Student: How can a nanobody grip a protein surface that mixes greasy side chains, charged groups and exposed backbone? The target is a bacterial toxin from Pseudomonadota, or possibly one domain of it.

Target: MKDGLFEYDPEKDAANRLKHGLSLEVARRIDWNHVTVIPDRRHDYQEPRYQIYGKVLDRLHVLIVTPRGGVLRIISLRKANRREVIQYG

Starting nanobody: EVQLVESGGGLVQAGGFLRLSCELRGSTSSDKGRAWFRQAPGKEREFVAGMGEITFYSEFVKGRFTISRDNAKSTVYLQMSSLKPEDTAIYFCARNSSRIIDVESDQYDYWGRGTQVTVSS

In silico complex, binder last:
Amino acid sequence: MKDGLFEYDPEKDAANRLKHGLSLEVARRIDWNHVTVIPDRRHDYQEPRYQIYGKVLDRLHVLIVTPRGGVLRIISLRKANRREVIQYG
Amino acid sequence: EVQLVESGGGLVQAGGFLRLSCELRGSTSSDKGRAWFRQAPGKEREFVAGMGEITFYSEFVKGRFTISRDNAKSTVYLQMSSLKPEDTAIYFCARNSSRIIDVESDQYDYWGRGTQVTVSS
Repeated sequence: MKDGLFEYDPEKDAANRLKHGLSLEVARRIDWNHVTVIPDRRHDYQEPRYQIYGKVLDRLHVLIVTPRGGVLRIISLRKANRREVIQYG
Repeated sequence: EVQLVESGGGLVQAGGFLRLSCELRGSTSSDKGRAWFRQAPGKEREFVAGMGEITFYSEFVKGRFTISRDNAKSTVYLQMSSLKPEDTAIYFCARNSSRIIDVESDQYDYWGRGTQVTVSS
């Protein structure tokens, strides 16, 4: 099964729309052949999180995701700021 | 039985190029994720690039390396350019059991023996 590679909580989607003006569905439009991943190495019992930088129509975005059993759970998504574009863009 | 065989390493001057190969032998039905890690002396193994249903690159590569695959040969490549002395390491190919590439080495069930890359200044 190839669809279902991405998932998200509807409440996280609503929060992301309110905070960033973007649906988490936008993750499906990322060019997933050219993404940069940065592990978020928090201590204690927090589950692993990645920062992923990738483009939608030539505009760099950053996602926070967590891997779950062969899918990526999208936690948040926003456009990259200028510093991030310079470094990862 | 499943084997990962790396090749293509060597000694190269800074600014140079290398192409590493990772051939999967013994199974073509388990086309999960395949990734490159590297380990410099005295350091922990770190993720470089991986390819599954999506492709991840570490921030260290900054567009200098490109991962690709040739499914007919069950082979994944790492094209390395603009090499720097800090890229000197043993490069390992790994395969995980998931269709999503992971940056953590403990998520991989098969490992090659590695190929040495040495970049002189």

Tutor: It has to cover nonpolar surface while giving partners to the polar groups it buries. All structures and outcomes here are computed, not measured. Numbering runs sequentially along each chain rather than by an antibody scheme. Mutations are always in the nanobody, and each candidate is built on the current lead, initially the starting sequence.

Student: Does T55G, in CDR2, give the target a stronger partner?

Tutor: No, a far weaker one is predicted. Thr55 rests against target Asn33 and shares a backbone hydrogen bond with target Trp32. With glycine, no reliable binding position emerges. Glycine could still form that bond, but it removes the side chain and probably loosens the backbone.

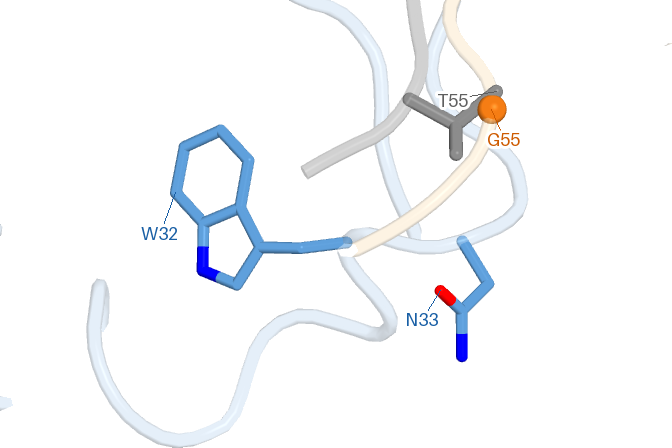
T55G overlaid on the earlier pose by target Trp32 and Asn33, with the old side chain gray, the new orange and target residues blue. Dashes in these pictures mark polar contacts in a single prediction; the description keeps to bonds found in a majority of the models.

Student: What happens to binding with E104W, in CDR3?

Tutor: Predicted binding drops sharply. Glu104 forms a salt bridge with target Arg41, and the tryptophan candidate has no dependable pose. Lost charge pairing or added bulk could be responsible.

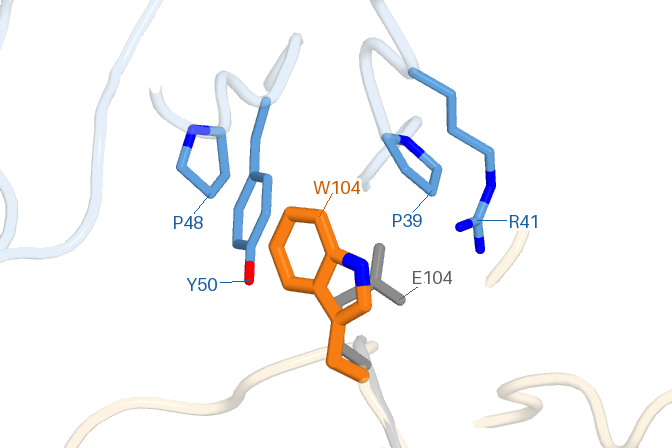
E104W overlaid on the earlier pose near target Pro39, Arg41, Pro48 and Tyr50.

Student: How does Y57R with R99L rank against the current lead?

Tutor: Below it, in the predictions. Tyr57 in CDR2 pairs its backbone with target Val35 and Val37, like an added strand, while Arg99 in CDR3 lies against target Leu5. The new pose is uncertain, and neither mutation can be blamed individually.

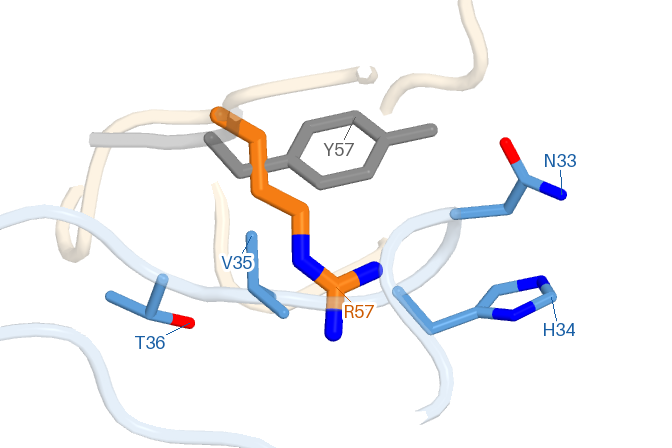
Y57R near target Asn33, His34, Val35 and Thr36.

Student: What's the effect of I54Q, in CDR2?

Tutor: Strongly negative for predicted binding. Ile54 sits against target Trp32, and with glutamine the nanobody finds no convincing placement. A polar amide is probably a poor replacement for hydrocarbon beside that ring.

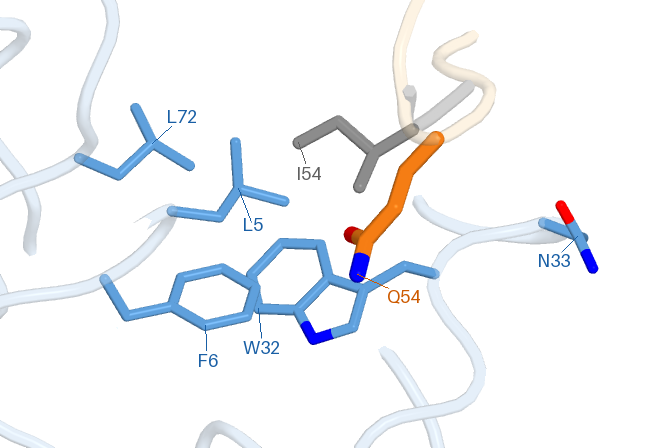
I54Q overlaid on the earlier pose near target Leu5, Phe6, Trp32 and Leu72.

Student: Do K32Y and E53R make a stronger partner?

Tutor: No, a weaker one is expected. The nanobody's Lys32, in CDR1, has no steady target contact, while Glu53 in CDR2 touches target Leu5. The pair leaves the pose unresolved. Reversing a charge at the interface might hurt, but so might the tyrosine.

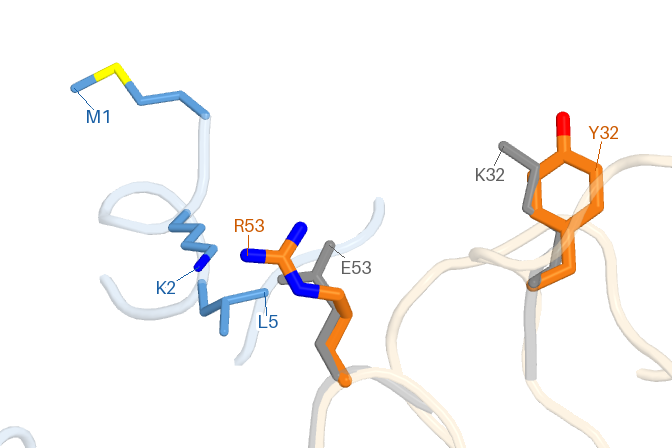
E53R and K32Y, with target Met1, Lys2 and Leu5.

Student: What happens if I introduce I54V and F56M?

Tutor: Predicted binding increases, and this becomes the current lead. Val54 keeps the contact with target Trp32. Met56 gives up phenylalanine's contact with that tryptophan but still meets target Val35, Val37 and Ile52, and the nanobody's Asp102 now lies snugly against target Tyr50. Flexible methionine may fit this nonpolar patch better than a rigid ring, though the two mutations share the credit.

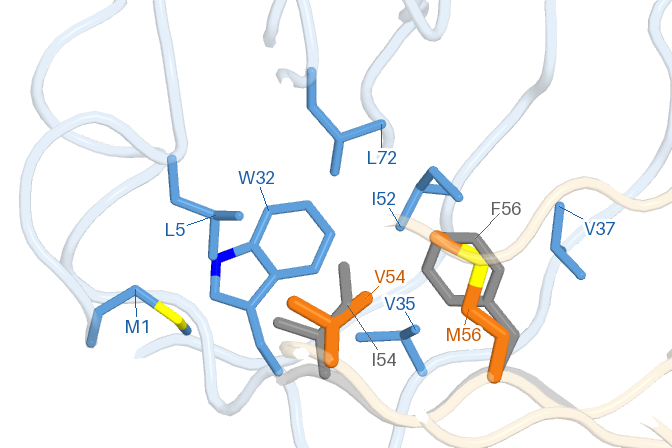
F56M and I54V near target Trp32, Val35, Val37 and Ile52.

Student: Where does Y57N rank?

Tutor: Below the current lead in modelled binding. Asn57 keeps the backbone pairing with target Val35 and Val37, and even adds a hydrogen bond to the Val35 backbone. The contacts don't explain the decline; perhaps tyrosine supports the strand shape better.

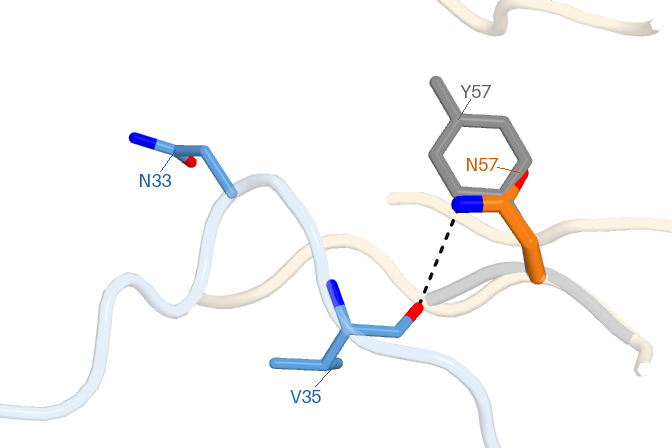
Y57N beside target Asn33 and Val35.

Student: What's the effect of G33S with V54I?

Tutor: Positive, by the predictions, so both carry forward. The restored Ile54 touches target Trp32, as valine does, and the nanobody's position 33 in CDR1 has no steady target contact either way. Isoleucine may fill the space better, or serine may steady its loop; this pair can't tell us which.

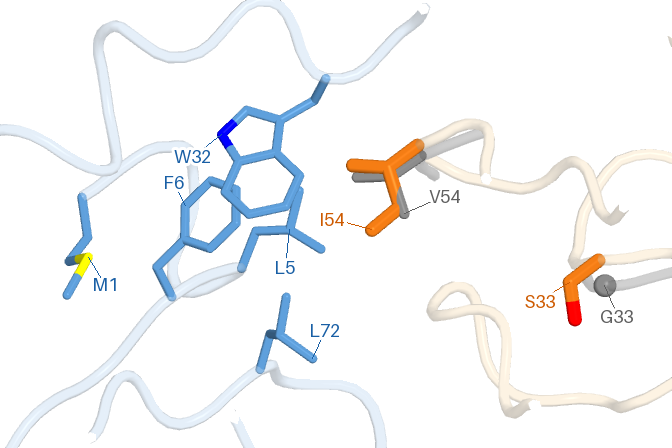
V54I and G33S, with target Leu5, Phe6, Trp32 and Leu72.

Student: Do I54T and E59Y give the target a stronger partner?

Tutor: No, the model gives a much weaker one, with no trustworthy pose. In the current lead, Ile54 meets target Trp32, while Glu59 in CDR2 touches target Ile38 and hydrogen-bonds to target Tyr88. Threonine brings polarity to a greasy contact and tyrosine replaces a carboxylate with a ring, so either could be costly.

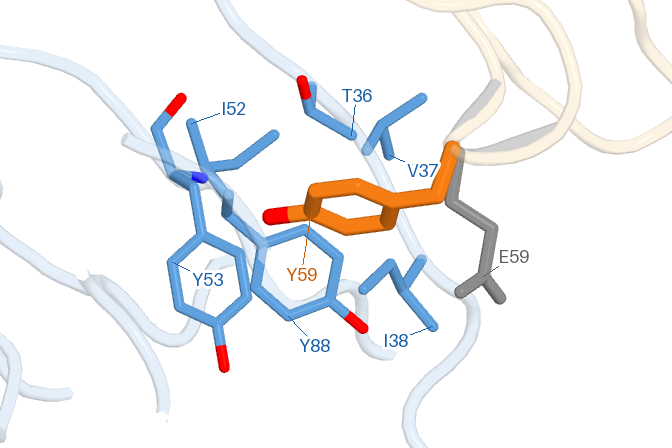
E59Y overlaid on the earlier pose near target Ile38 and Tyr88.

Student: What happens with I54A and Y57H?

Tutor: Expected binding falls steeply, and the nanobody's placement becomes unreliable. Alanine probably leaves a gap beside target Trp32, while histidine alters the residue that pairs with target Val35 and Val37. Their separate effects are unknown.

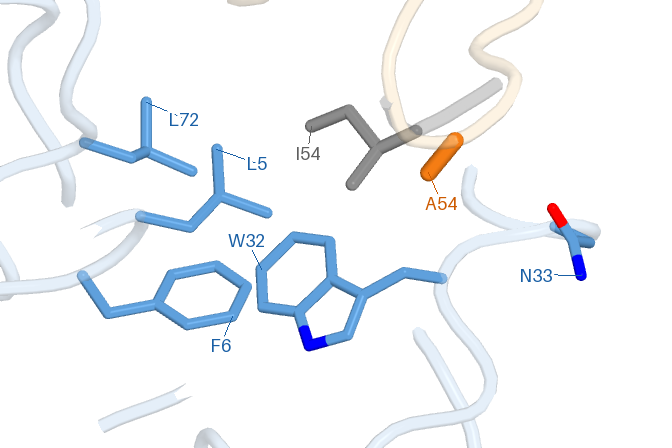
I54A overlaid on the earlier pose near target Leu5, Phe6, Trp32 and Leu72.

Student: How should R99W be ranked?

Tutor: Far below the current lead in predicted binding. Arg99 now hydrogen-bonds to the backbone of target Gly4 and Gly70, besides touching target Leu5. Tryptophan yields no credible pose, perhaps because a broad ring fits badly where a slender chain lies.

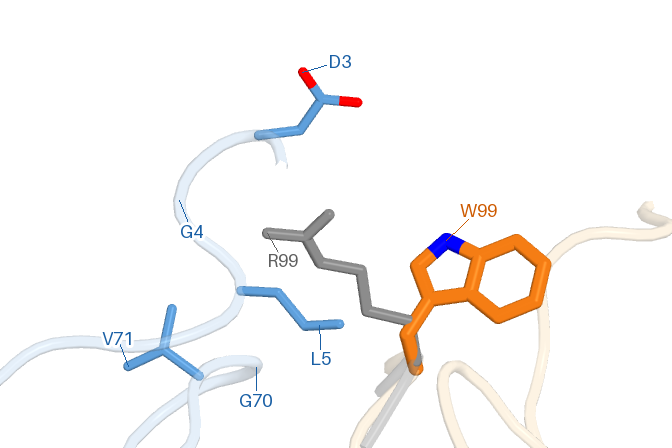
R99W overlaid on the earlier pose near target Gly4, Leu5 and Gly70.

Student: What's the effect of E53S with S58A, both in CDR2?

Tutor: Neutral in the predictions, so neither is kept. Ser53 still touches target Leu5 and adds a hydrogen bond through its backbone to target Lys2. Ala58, like the serine it replaces, only grazes target Thr36 and Val37, and the nanobody's Glu59 gains contact with target Tyr88. Glutamate therefore seems dispensable at 53.

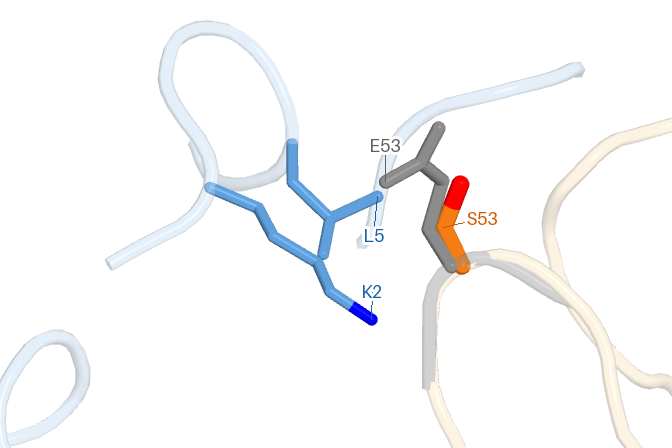
E53S beside target Lys2 and Leu5.

Student: Does R99P make a stronger partner?

Tutor: No, a weaker one is predicted. Pro99 keeps the contact with target Leu5 but loses the hydrogen bonds to target Gly4 and Gly70. Proline lacks arginine's reach and donor groups and also constrains the backbone, any of which might matter.

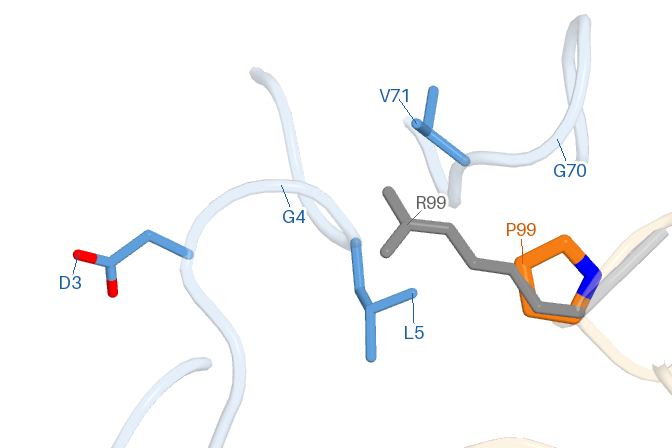
R99P near target Gly4, Leu5 and Gly70.

Student: What happens with I101P, in CDR3?

Tutor: Computed binding increases, making this the current lead. Neither residue at 101 has a steady target contact, so proline may act by holding the loop in a useful shape. The nanobody's Arg99 loses its hydrogen bonds to target Gly4 and Gly70 here too, so those particular bonds appear not to be essential.

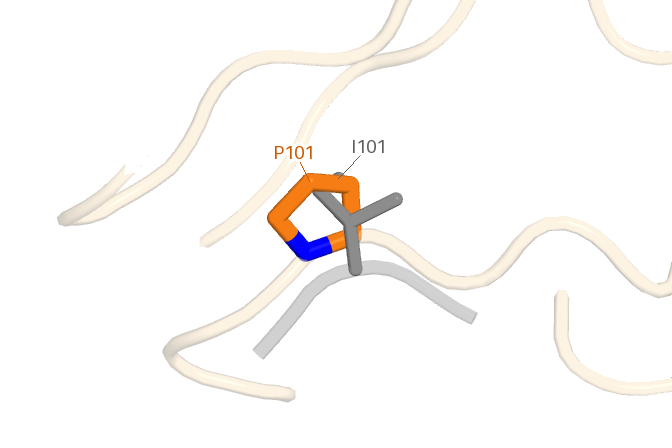
I101P, with no target residue close enough to be drawn.

Student: How does S29F with S98F rank?

Tutor: About level with the current lead in predicted binding, so it isn't adopted. Position 29 in CDR1 makes no steady target contact before or after. In CDR3, Ser98 just brushes target Gly70, whereas Phe98 lies against target Gly69 and Gly70.

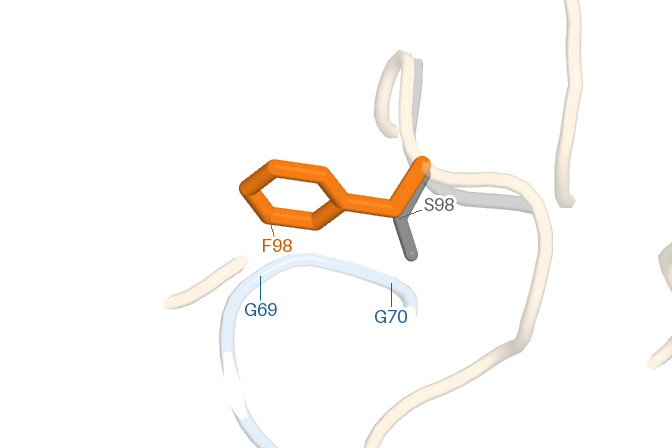
S98F beside target Gly69 and Gly70.

Student: What's the effect of S98F by itself?

Tutor: Neutral for expected binding, and the current lead stands. Phe98 again covers target Gly69 and Gly70, while the nanobody's framework Lys62 loses its packing against target Tyr88. The changes may offset each other, or covering these glycines may simply be worth little.

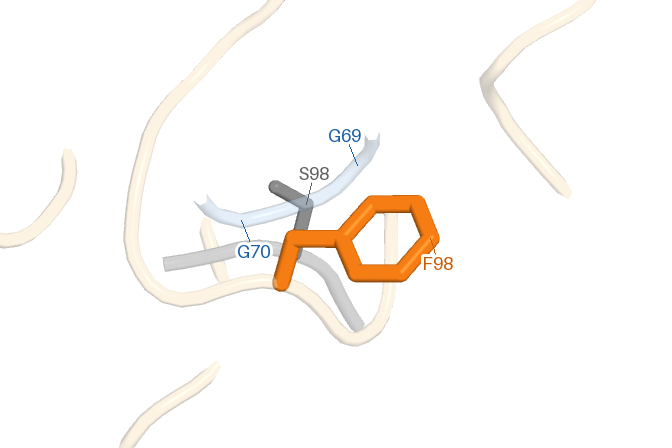
S98F alone, beside target Gly69 and Gly70.

Student: Which design comes out best overall?

Tutor: The one carrying G33S, F56M and I101P. It is predicted to bind far better than the start, and its modelled interface is confident.

Final nanobody: EVQLVESGGGLVQAGGFLRLSCELRGSTSSDKSRAWFRQAPGKEREFVAGMGEITMYSEFVKGRFTISRDNAKSTVYLQMSSLKPEDTAIYFCARNSSRIPDVESDQYDYWGRGTQVTVSS

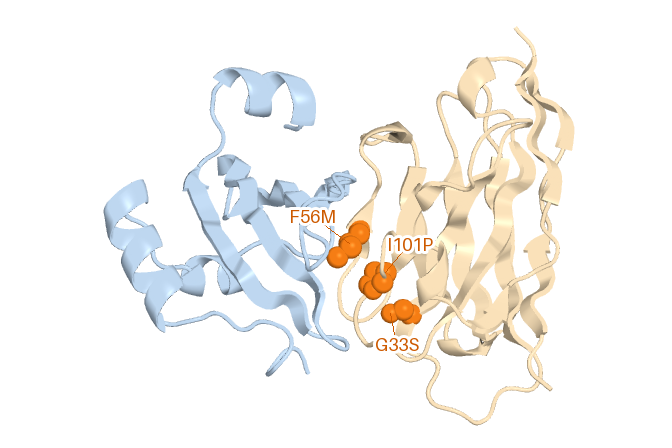
The final complex, with the target pale blue, the nanobody pale orange and side chains that differ from the start as orange spheres.

Student: So what does this target want from a binder?

Tutor: The predictions favor a CDR2 that pairs backbones with the target, through Thr55 to target Trp32 and Tyr57 to target Val35 and Val37. Around that, they favor nonpolar side chains: isoleucine or valine at 54 against target Trp32, and methionine at 56 against the two valines, though methionine is never tested alone. Framework Phe47 also meets target Val37. In CDR3, Ile100 covers target Leu5, Gly70, Val71 and Leu72, and Val103 covers target Val37, Pro39 and Tyr50; these three nanobody positions go unvaried.

Polar groups complete the modelled site. The nanobody's Glu59 hydrogen-bonds to target Tyr88, Asp102 to target Tyr50, Lys62 to the backbone of target Ile86 and Gln87, and Arg99 to the backbone of target Asp3. Proline is favored at 101, probably for loop shape.

The predictions disfavor glycine at 55, glutamine at 54, asparagine at 57, and tryptophan or proline at 99. Tryptophan at 104 also fares badly, although the final model lacks the original salt bridge there. Threonine and alanine at 54 are suspect, but appear only alongside other mutations. Extra contacts are no guarantee either: those of Asn57, Ser53 and Phe98 bring no predicted gain.